# Mutations in a minibinder against F(420)H(2) dehydrogenase subunit C

The starting design is a 65-residue minibinder whose two helices lie against F(420)H(2) dehydrogenase subunit C from Candidatus Heimdallarchaeota.

Target sequence, possibly a single domain of the protein: MAAIEQEKTDLVEVLSSELDASITLKKERRMWVEIDSKKIVDVCLKALQLGFEHLSTISAVDWLEEGRFELVYHLWSYKYRTSLNIKTKIDRNKPSISSINSIWDTYAETCERECHELFGINFEGNSNLTPLFLEDWQGPPPFLKDFNWREYTLKEHYKEENPREQVYFEVKK

Starting binder: QRDELFEEKMRLFEFFFRRFDRFLKYFYYDDDDDDEEEEQWARQLKEHAEFFLTLFNRMRRRYRQ

Predicted structure:
Amino acid sequence: MAAIEQEKTDLVEVLSSELDASITLKKERRMWVEIDSKKIVDVCLKALQLGFEHLSTISAVDWLEEGRFELVYHLWSYKYRTSLNIKTKIDRNKPSISSINSIWDTYAETCERECHELFGINFEGNSNLTPLFLEDWQGPPPFLKDFNWREYTLKEHYKEENPREQVYFEVKK
Amino acid sequence: QRDELFEEKMRLFEFFFRRFDRFLKYFYYDDDDDDEEEEQWARQLKEHAEFFLTLFNRMRRRYRQ
Repeated sequence: MAAIEQEKTDLVEVLSSELDASITLKKERRMWVEIDSKKIVDVCLKALQLGFEHLSTISAVDWLEEGRFELVYHLWSYKYRTSLNIKTKIDRNKPSISSINSIWDTYAETCERECHELFGINFEGNSNLTPLFLEDWQGPPPFLKDFNWREYTLKEHYKEENPREQVYFEVKK
Repeated sequence: QRDELFEEKMRLFEFFFRRFDRFLKYFYYDDDDDDEEEEQWARQLKEHAEFFLTLFNRMRRRYRQ
């Protein structure tokens, strides 16, 4: 118990130093750090070298009110049994960030494809940003907060009215 | 033909379950009010799940018509 607690304290200090950023330890096994988006490749590479060898996923949040997207790179260390969640915000109007495909290659590119498809975020260096599951989608990225995907799917994906479908998608007042 | 449309629906459904499973693994949702960022992620994931379920149900109806 005491040795594990000391090891985590030492890890936080090492990560904070190496990443040049403040590490927040939340809950027992979750560390959080916020970085400048221009540093994402360098920070992910350093995190890998420090024992965070697994990219679990990449998540995105639309902070419409701030005019920003937030990306979260969820890393895991089997050695420390702890996650490192690397947060970074990018401009919503020109949403672009360097791909981390130099580190986790195909899997990183797949995670980035998802974020590109759903939020419209560009990942520089990822040449495989084709759709994963919305192949017939003609609208804007569907997870944008200022886009009404419910209204769009009712009107545009099902152009002709279908009484059976209308029952399922009606909004009750 | 019909089997191909059904397989597409199953892939979409599997993707929905994988995203939900990822949420449970990485965020460990609980009632801790100090974790508003995790609450935002949970709400977003719920919205995303509703989107995919909506598309799945619409594809299911077209398949049967």

All structures and outcomes here reflect a computed view of the interface, not laboratory measurement.

The binder's second helix makes most of the contacts. Its Trp41 rests on the target's strands, its Phe51 and Met-free hydrophobic neighbourhood face a nonpolar patch around target Phe143, and its Glu47 and Glu50 pair with target Arg150. On the first helix, Arg19 forms a salt bridge with target Glu114. Each mutant is made from and compared with the incumbent, the best binder so far.

1. Binder Gln40, which lies against target Trp63, is mutated to Asn. The mutation lowers predicted affinity. The mutant cannot be placed reliably on the target, so its contacts are unknown. Asn keeps the amide but is one methylene shorter, which suggests that reach matters here.

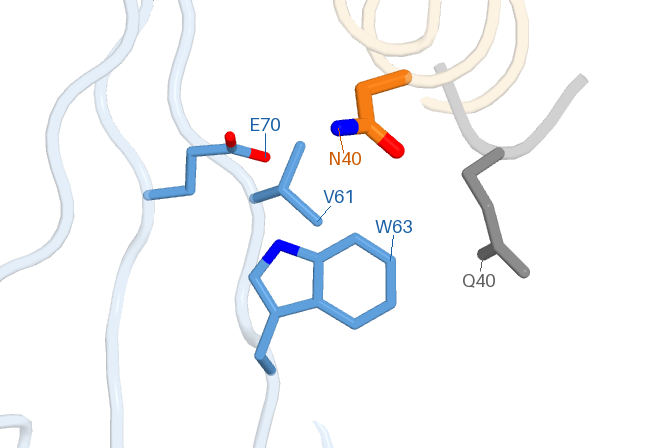
Gln40 to Asn, overlaid on the earlier pose, with the old side chain gray, the new one orange and target Val61, Trp63 and Glu70 blue. In every panel, a dashed line is a polar contact in that particular model; the text counts only contacts that most of the models share.

2. Binder Arg61, packed against target Tyr168, becomes Leu. Relative to the incumbent, predicted affinity is roughly maintained, and the mutation is not kept. Leu only grazes target Tyr158 and Glu165, and contacts elsewhere with target Phe133 and Arg30 are lost. The original Arg61 packing appears dispensable.

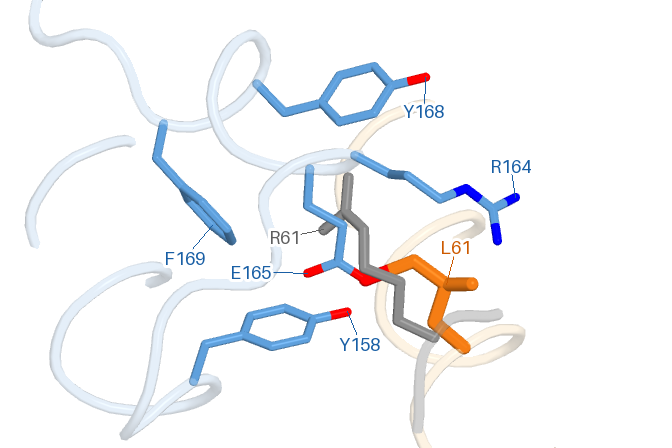
Arg61 to Leu, with target Tyr158, Glu165 and Tyr168.

3. Binder Tyr28, in marginal contact with target Arg30, becomes Arg. The mutant is expected to bind about as well as the incumbent, which stays. The new Arg finds no lasting partner, consistent with a peripheral position.

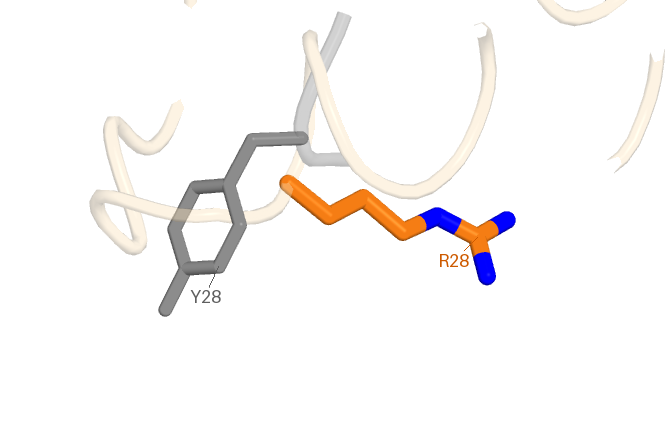
Tyr28 to Arg, with no target residue near enough to be drawn.

4. Binder Glu47 to Ser and Arg58 to His are made together. Glu47 hydrogen-bonds to target Trp149 and pairs with target Arg150, while Arg58 contacts target Thr153, Tyr158 and Phe169. With these changes, modelled affinity holds about steady, and neither is kept. The pose shifts: Ser retains the hydrogen bond without the salt bridge, and His lies against target His157 and bonds to its backbone. New contacts may offset those lost, but the individual effects cannot be separated.

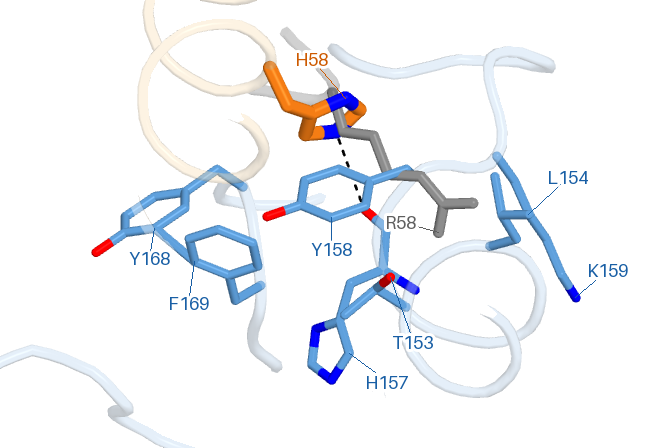
Arg58 to His, with target Thr153, His157, Tyr158 and Phe169.

5. Binder Glu38, salt-bridged to target Arg30, becomes Asp. This leaves predicted affinity essentially unchanged, and the incumbent stands. The binder shifts, and Asp pairs with target Lys26. Neighbouring basic residues seem to offer an acid alternative partners.

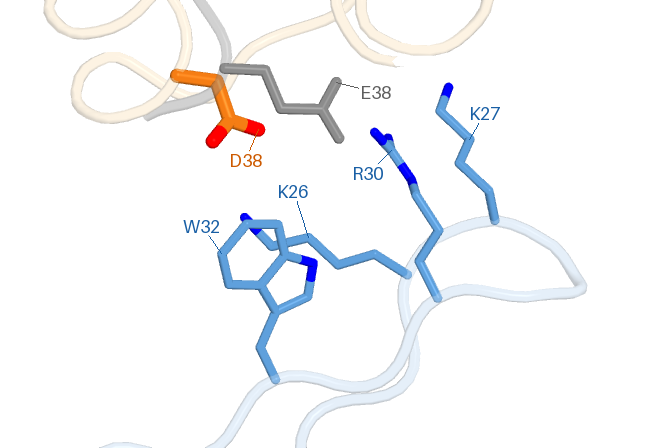
Glu38 to Asp, with target Lys26, Lys27 and Arg30.

6. Binder Gln40, which lies against target Trp63, becomes Glu. Computed affinity increases over the incumbent's, and the mutation is carried forward. Glu preserves the packing and adds a salt bridge to target Lys145, while binder Glu38 switches from target Arg30 to Lys26. Unlike Asn, Glu has the length of Gln, so it probably gains a complementary charge without sacrificing fit.

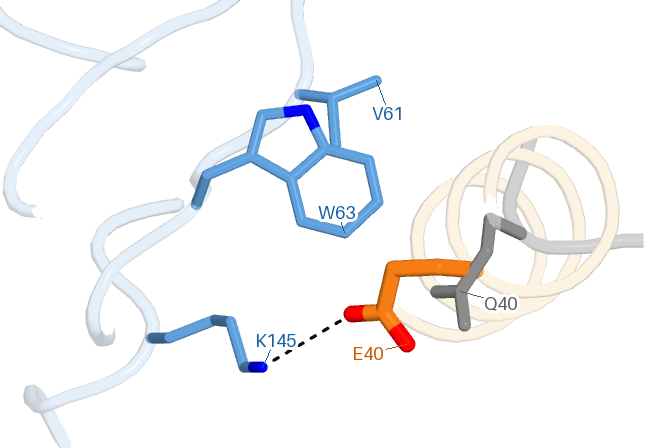
Gln40 to Glu, with target Val61, Trp63 and Lys145.

7. Binder Glu47, which touches and hydrogen-bonds to target Trp149 and pairs with target Arg150, becomes Leu. The mutant is expected to fall short of the incumbent in binding and is dropped. Leu still touches the tryptophan, but both polar interactions vanish and the pose moves. Because Ser kept the hydrogen bond and was tolerated, that bond may matter more than the charge, although Ser was tested only alongside another mutation.

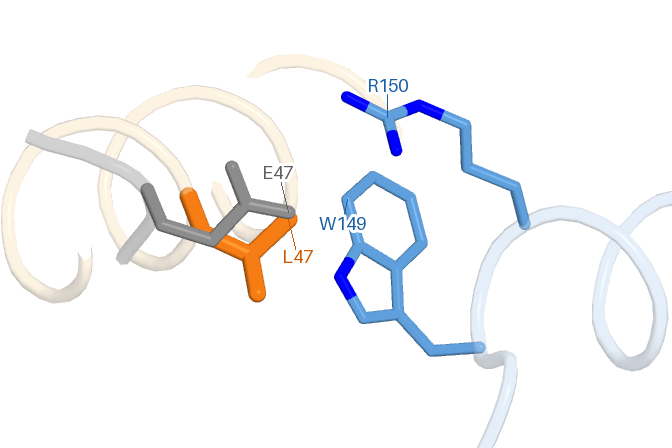
Glu47 to Leu, with target Trp149 and Arg150.

8. Binder Arg2, which only brushes target Val171, becomes Ala. With this truncation, predicted affinity stays about level, and the incumbent remains. Ala has no stable contact, the pose shifts, and the backbone of binder Tyr26 loses a hydrogen bond to target Arg30. The Arg2 side chain probably contributes little.

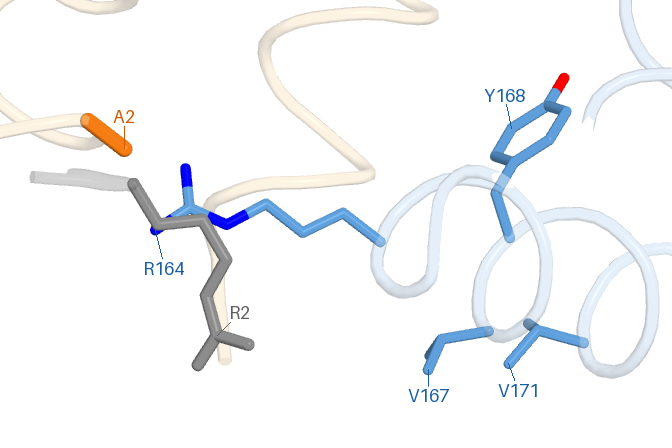
Arg2 to Ala, with target Val167, Tyr168 and Val171.

9. Binder Leu5, which has no persistent target contact, becomes Glu. The mutation has little effect on modelled affinity and is not kept. It places a negative charge near target Glu135, and binder Arg19 loses a hydrogen bond to target Tyr107. Solvent may screen the repulsion at this edge of the interface.

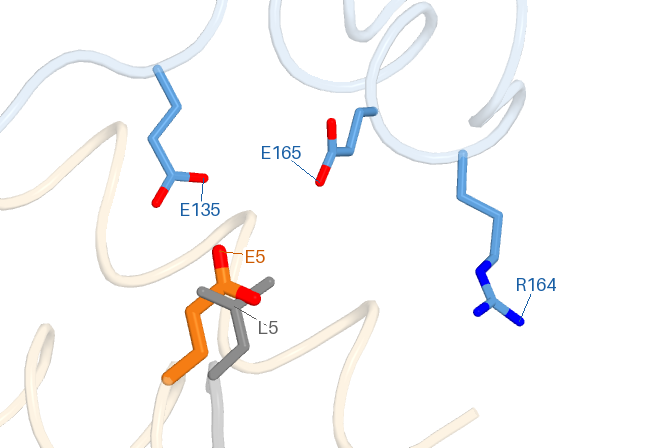
Leu5 to Glu, with target Glu135, Arg164 and Glu165.

10. Binder Tyr63, near the C-terminus and without a regular target partner, becomes Trp. Predicted affinity remains close to that of the incumbent, which is retained. The larger ring just reaches target Tyr168, probably burying too little surface to matter.

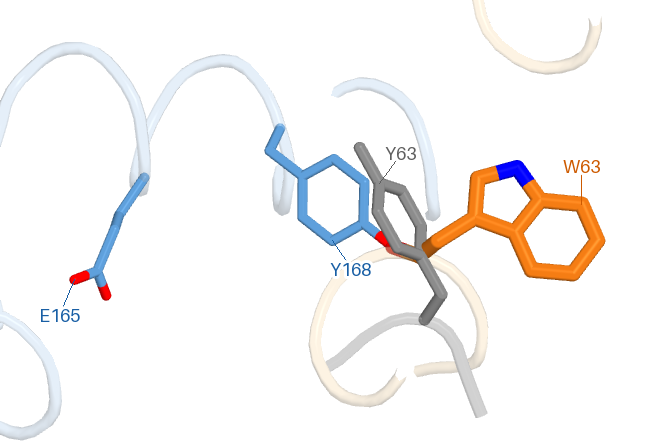
Tyr63 to Trp, with target Glu165 and Tyr168.

11. Binder Phe52, seated against target Leu118, Phe133 and Phe143, becomes Met. The mutant is expected to surpass the incumbent in binding and replaces it. Met keeps contact with the phenylalanines but not the leucine. Binder Phe15 now meets target Tyr107, while binder Arg19 loses its bond to that residue and binder Gln44 leaves target Val61. A flexible side chain may fit this patch more easily, though the contacts alone do not explain the gain.

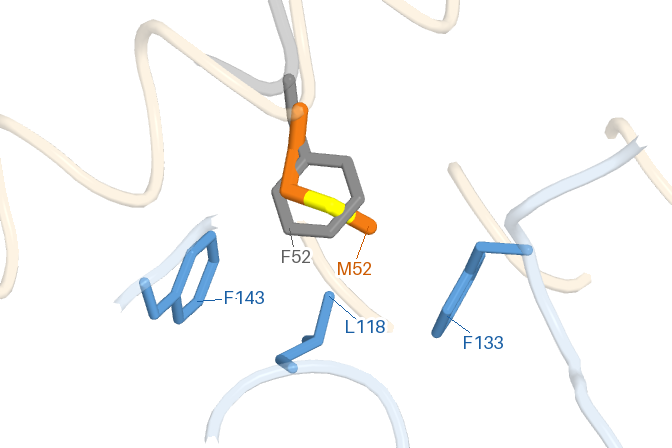
Phe52 to Met, with target Leu118, Phe133 and Phe143.

12. Binder Asp33, a loop residue with no lasting target contact, becomes Gln. With this change, predicted affinity falls, and Asp is retained. Gln also finds no partner, but the pose shifts. Direct contacts offer no explanation; an effect on loop shape or charge is possible.

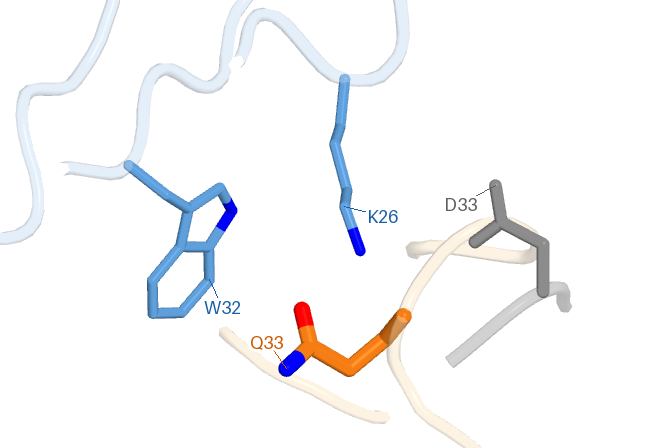
Asp33 to Gln, with the old binder overlaid on the new pose near target Lys26 and Trp32.

13. Binder Phe13, which packs against target Phe133 from the first helix, becomes Ala. The mutation sharply lowers predicted affinity and is discarded. No dependable pose emerges. A methyl group cannot fill the space of a ring, so the mutation may remove a hydrophobic anchor or weaken the binder's own packing.

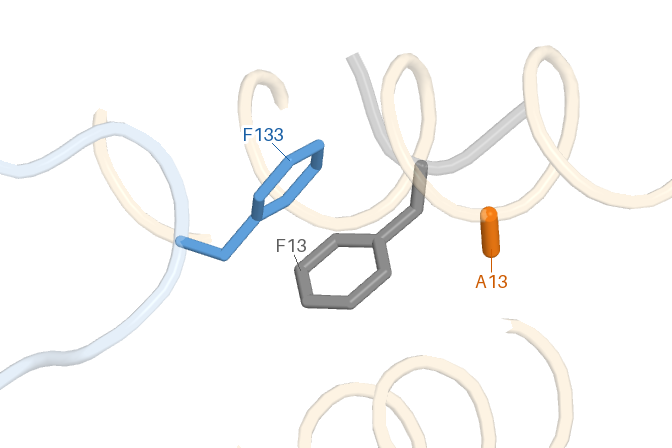
Phe13 to Ala, overlaid on the earlier pose beside target Phe133.

14. Binder Phe23, resting on target Thr57 and His74, becomes Leu. Against the incumbent, modelled affinity increases, and Leu is carried forward. It keeps the same partners, while binder Phe27 gains contact with target His74 and binder Gln44 returns to target Val61. The smaller side chain may let the binder settle better onto the strands.

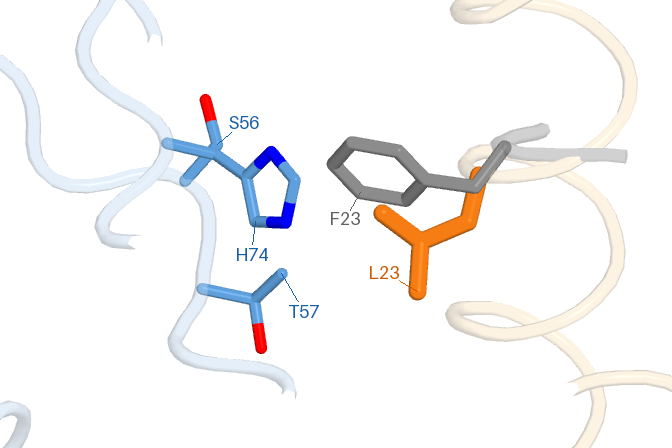
Phe23 to Leu, with target Ser56, Thr57 and His74.

15. Binder Phe51, surrounded by target Leu134, Trp137, Pro142, Phe143 and Trp149, becomes Tyr. The mutant is expected to bind far more weakly than the incumbent and is rejected. Its placement on the target is uncertain. This nonpolar pocket probably lacks either room or a hydrogen-bonding partner for the added hydroxyl.

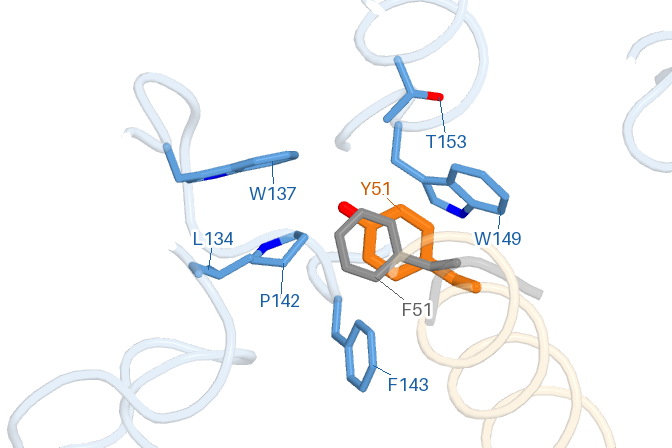
Phe51 to Tyr, overlaid on the earlier pose among target Leu134, Trp137, Pro142, Phe143 and Trp149.

16. Binder Phe27 to Trp is combined with Glu50 to Asp. Phe27 lies against target Trp32 and His74, while Glu50 touches target Trp149 and pairs with target Arg150. With both in place, computed affinity falls, and neither is kept. Asp preserves the contacts of Glu, whereas the new Trp has no stable partner. A ring too bulky for its site is a plausible cause, but neither mutation is tested alone.

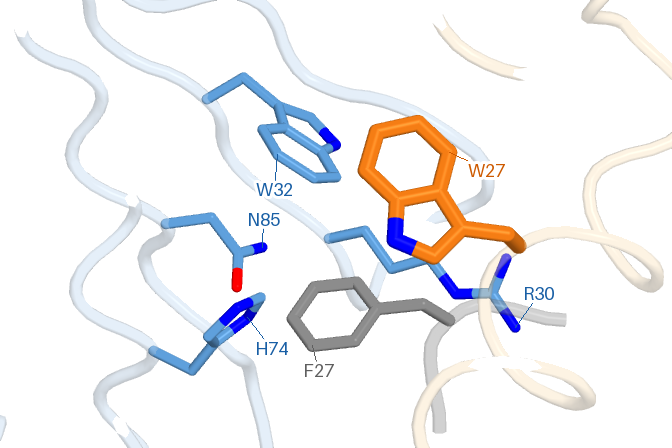
Phe27 to Trp, with target Arg30, Trp32, His74 and Asn85.

17. Binder Tyr26 to Gln is combined with Thr54 to Tyr. Tyr26 hydrogen-bonds to target Ser83 and, through its backbone, to target Arg30, while Thr54 touches target Trp149 and Phe169. The pair raises predicted affinity, and both are kept. Gln bonds to target Asn85, and the new Tyr lies against target Trp149 and Thr153. Binder Leu55 gains contact with target Leu134, and binder Arg58 loses contact with target His157. The new hydrogen bond, the aromatic packing or both may be responsible.

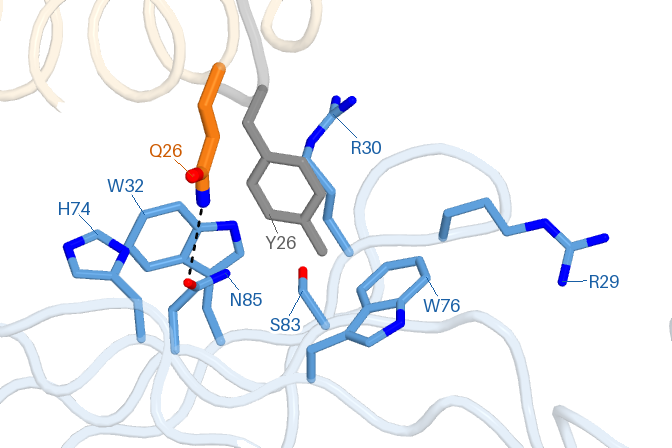
Tyr26 to Gln, with target Arg30, Ser83 and Asn85.

The best design overall is mutant 17, which carries Phe23 to Leu, Tyr26 to Gln, Gln40 to Glu, Phe52 to Met and Thr54 to Tyr. It is predicted to bind far better than the starting design, and its interface is modelled with confidence.

Final binder: QRDELFEEKMRLFEFFFRRFDRLLKQFYYDDDDDDEEEEEWARQLKEHAEFMLYLFNRMRRRYRQ

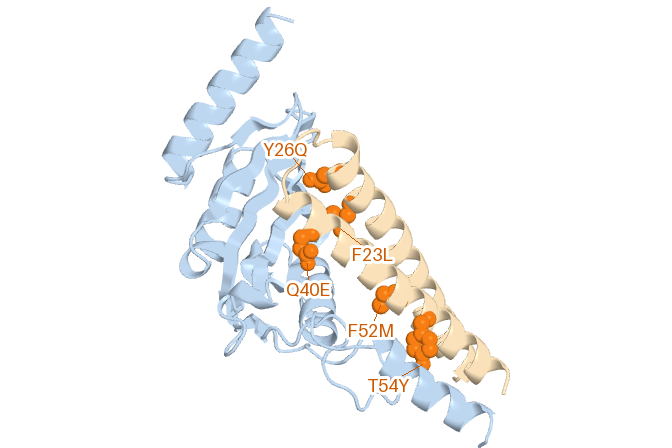
The final complex, with the target pale blue, the binder pale orange and side chains that differ from the start as orange spheres.

Against this target, the predictions favor a closely fitted hydrophobic centre. The strongest evidence is for binder Phe51 in the pocket lined by target Trp137, Phe143 and Trp149, and for binder Phe13 against target Phe133. More bulk is not always preferred: Met at binder position 52 and Leu at 23 each improve on Phe. Binder Phe27 and Trp41 cover the target's strands, although Trp41 is never varied.

Around this centre, the predictions favor polar side chains with suitable reach and charge: Glu at binder position 40 for target Trp63 and Lys145, and a hydrogen-bonding residue at 47 for target Trp149. Binder Gln26 and Tyr54 are favored as a pair. The binder changes disfavored are a hydroxyl on the ring at 51, truncation at 13, a shorter amide at 40, Leu at 47, Gln for the loop's Asp33, and Trp27 together with Asp50. The substitutions tried near the binder's termini make little predicted difference.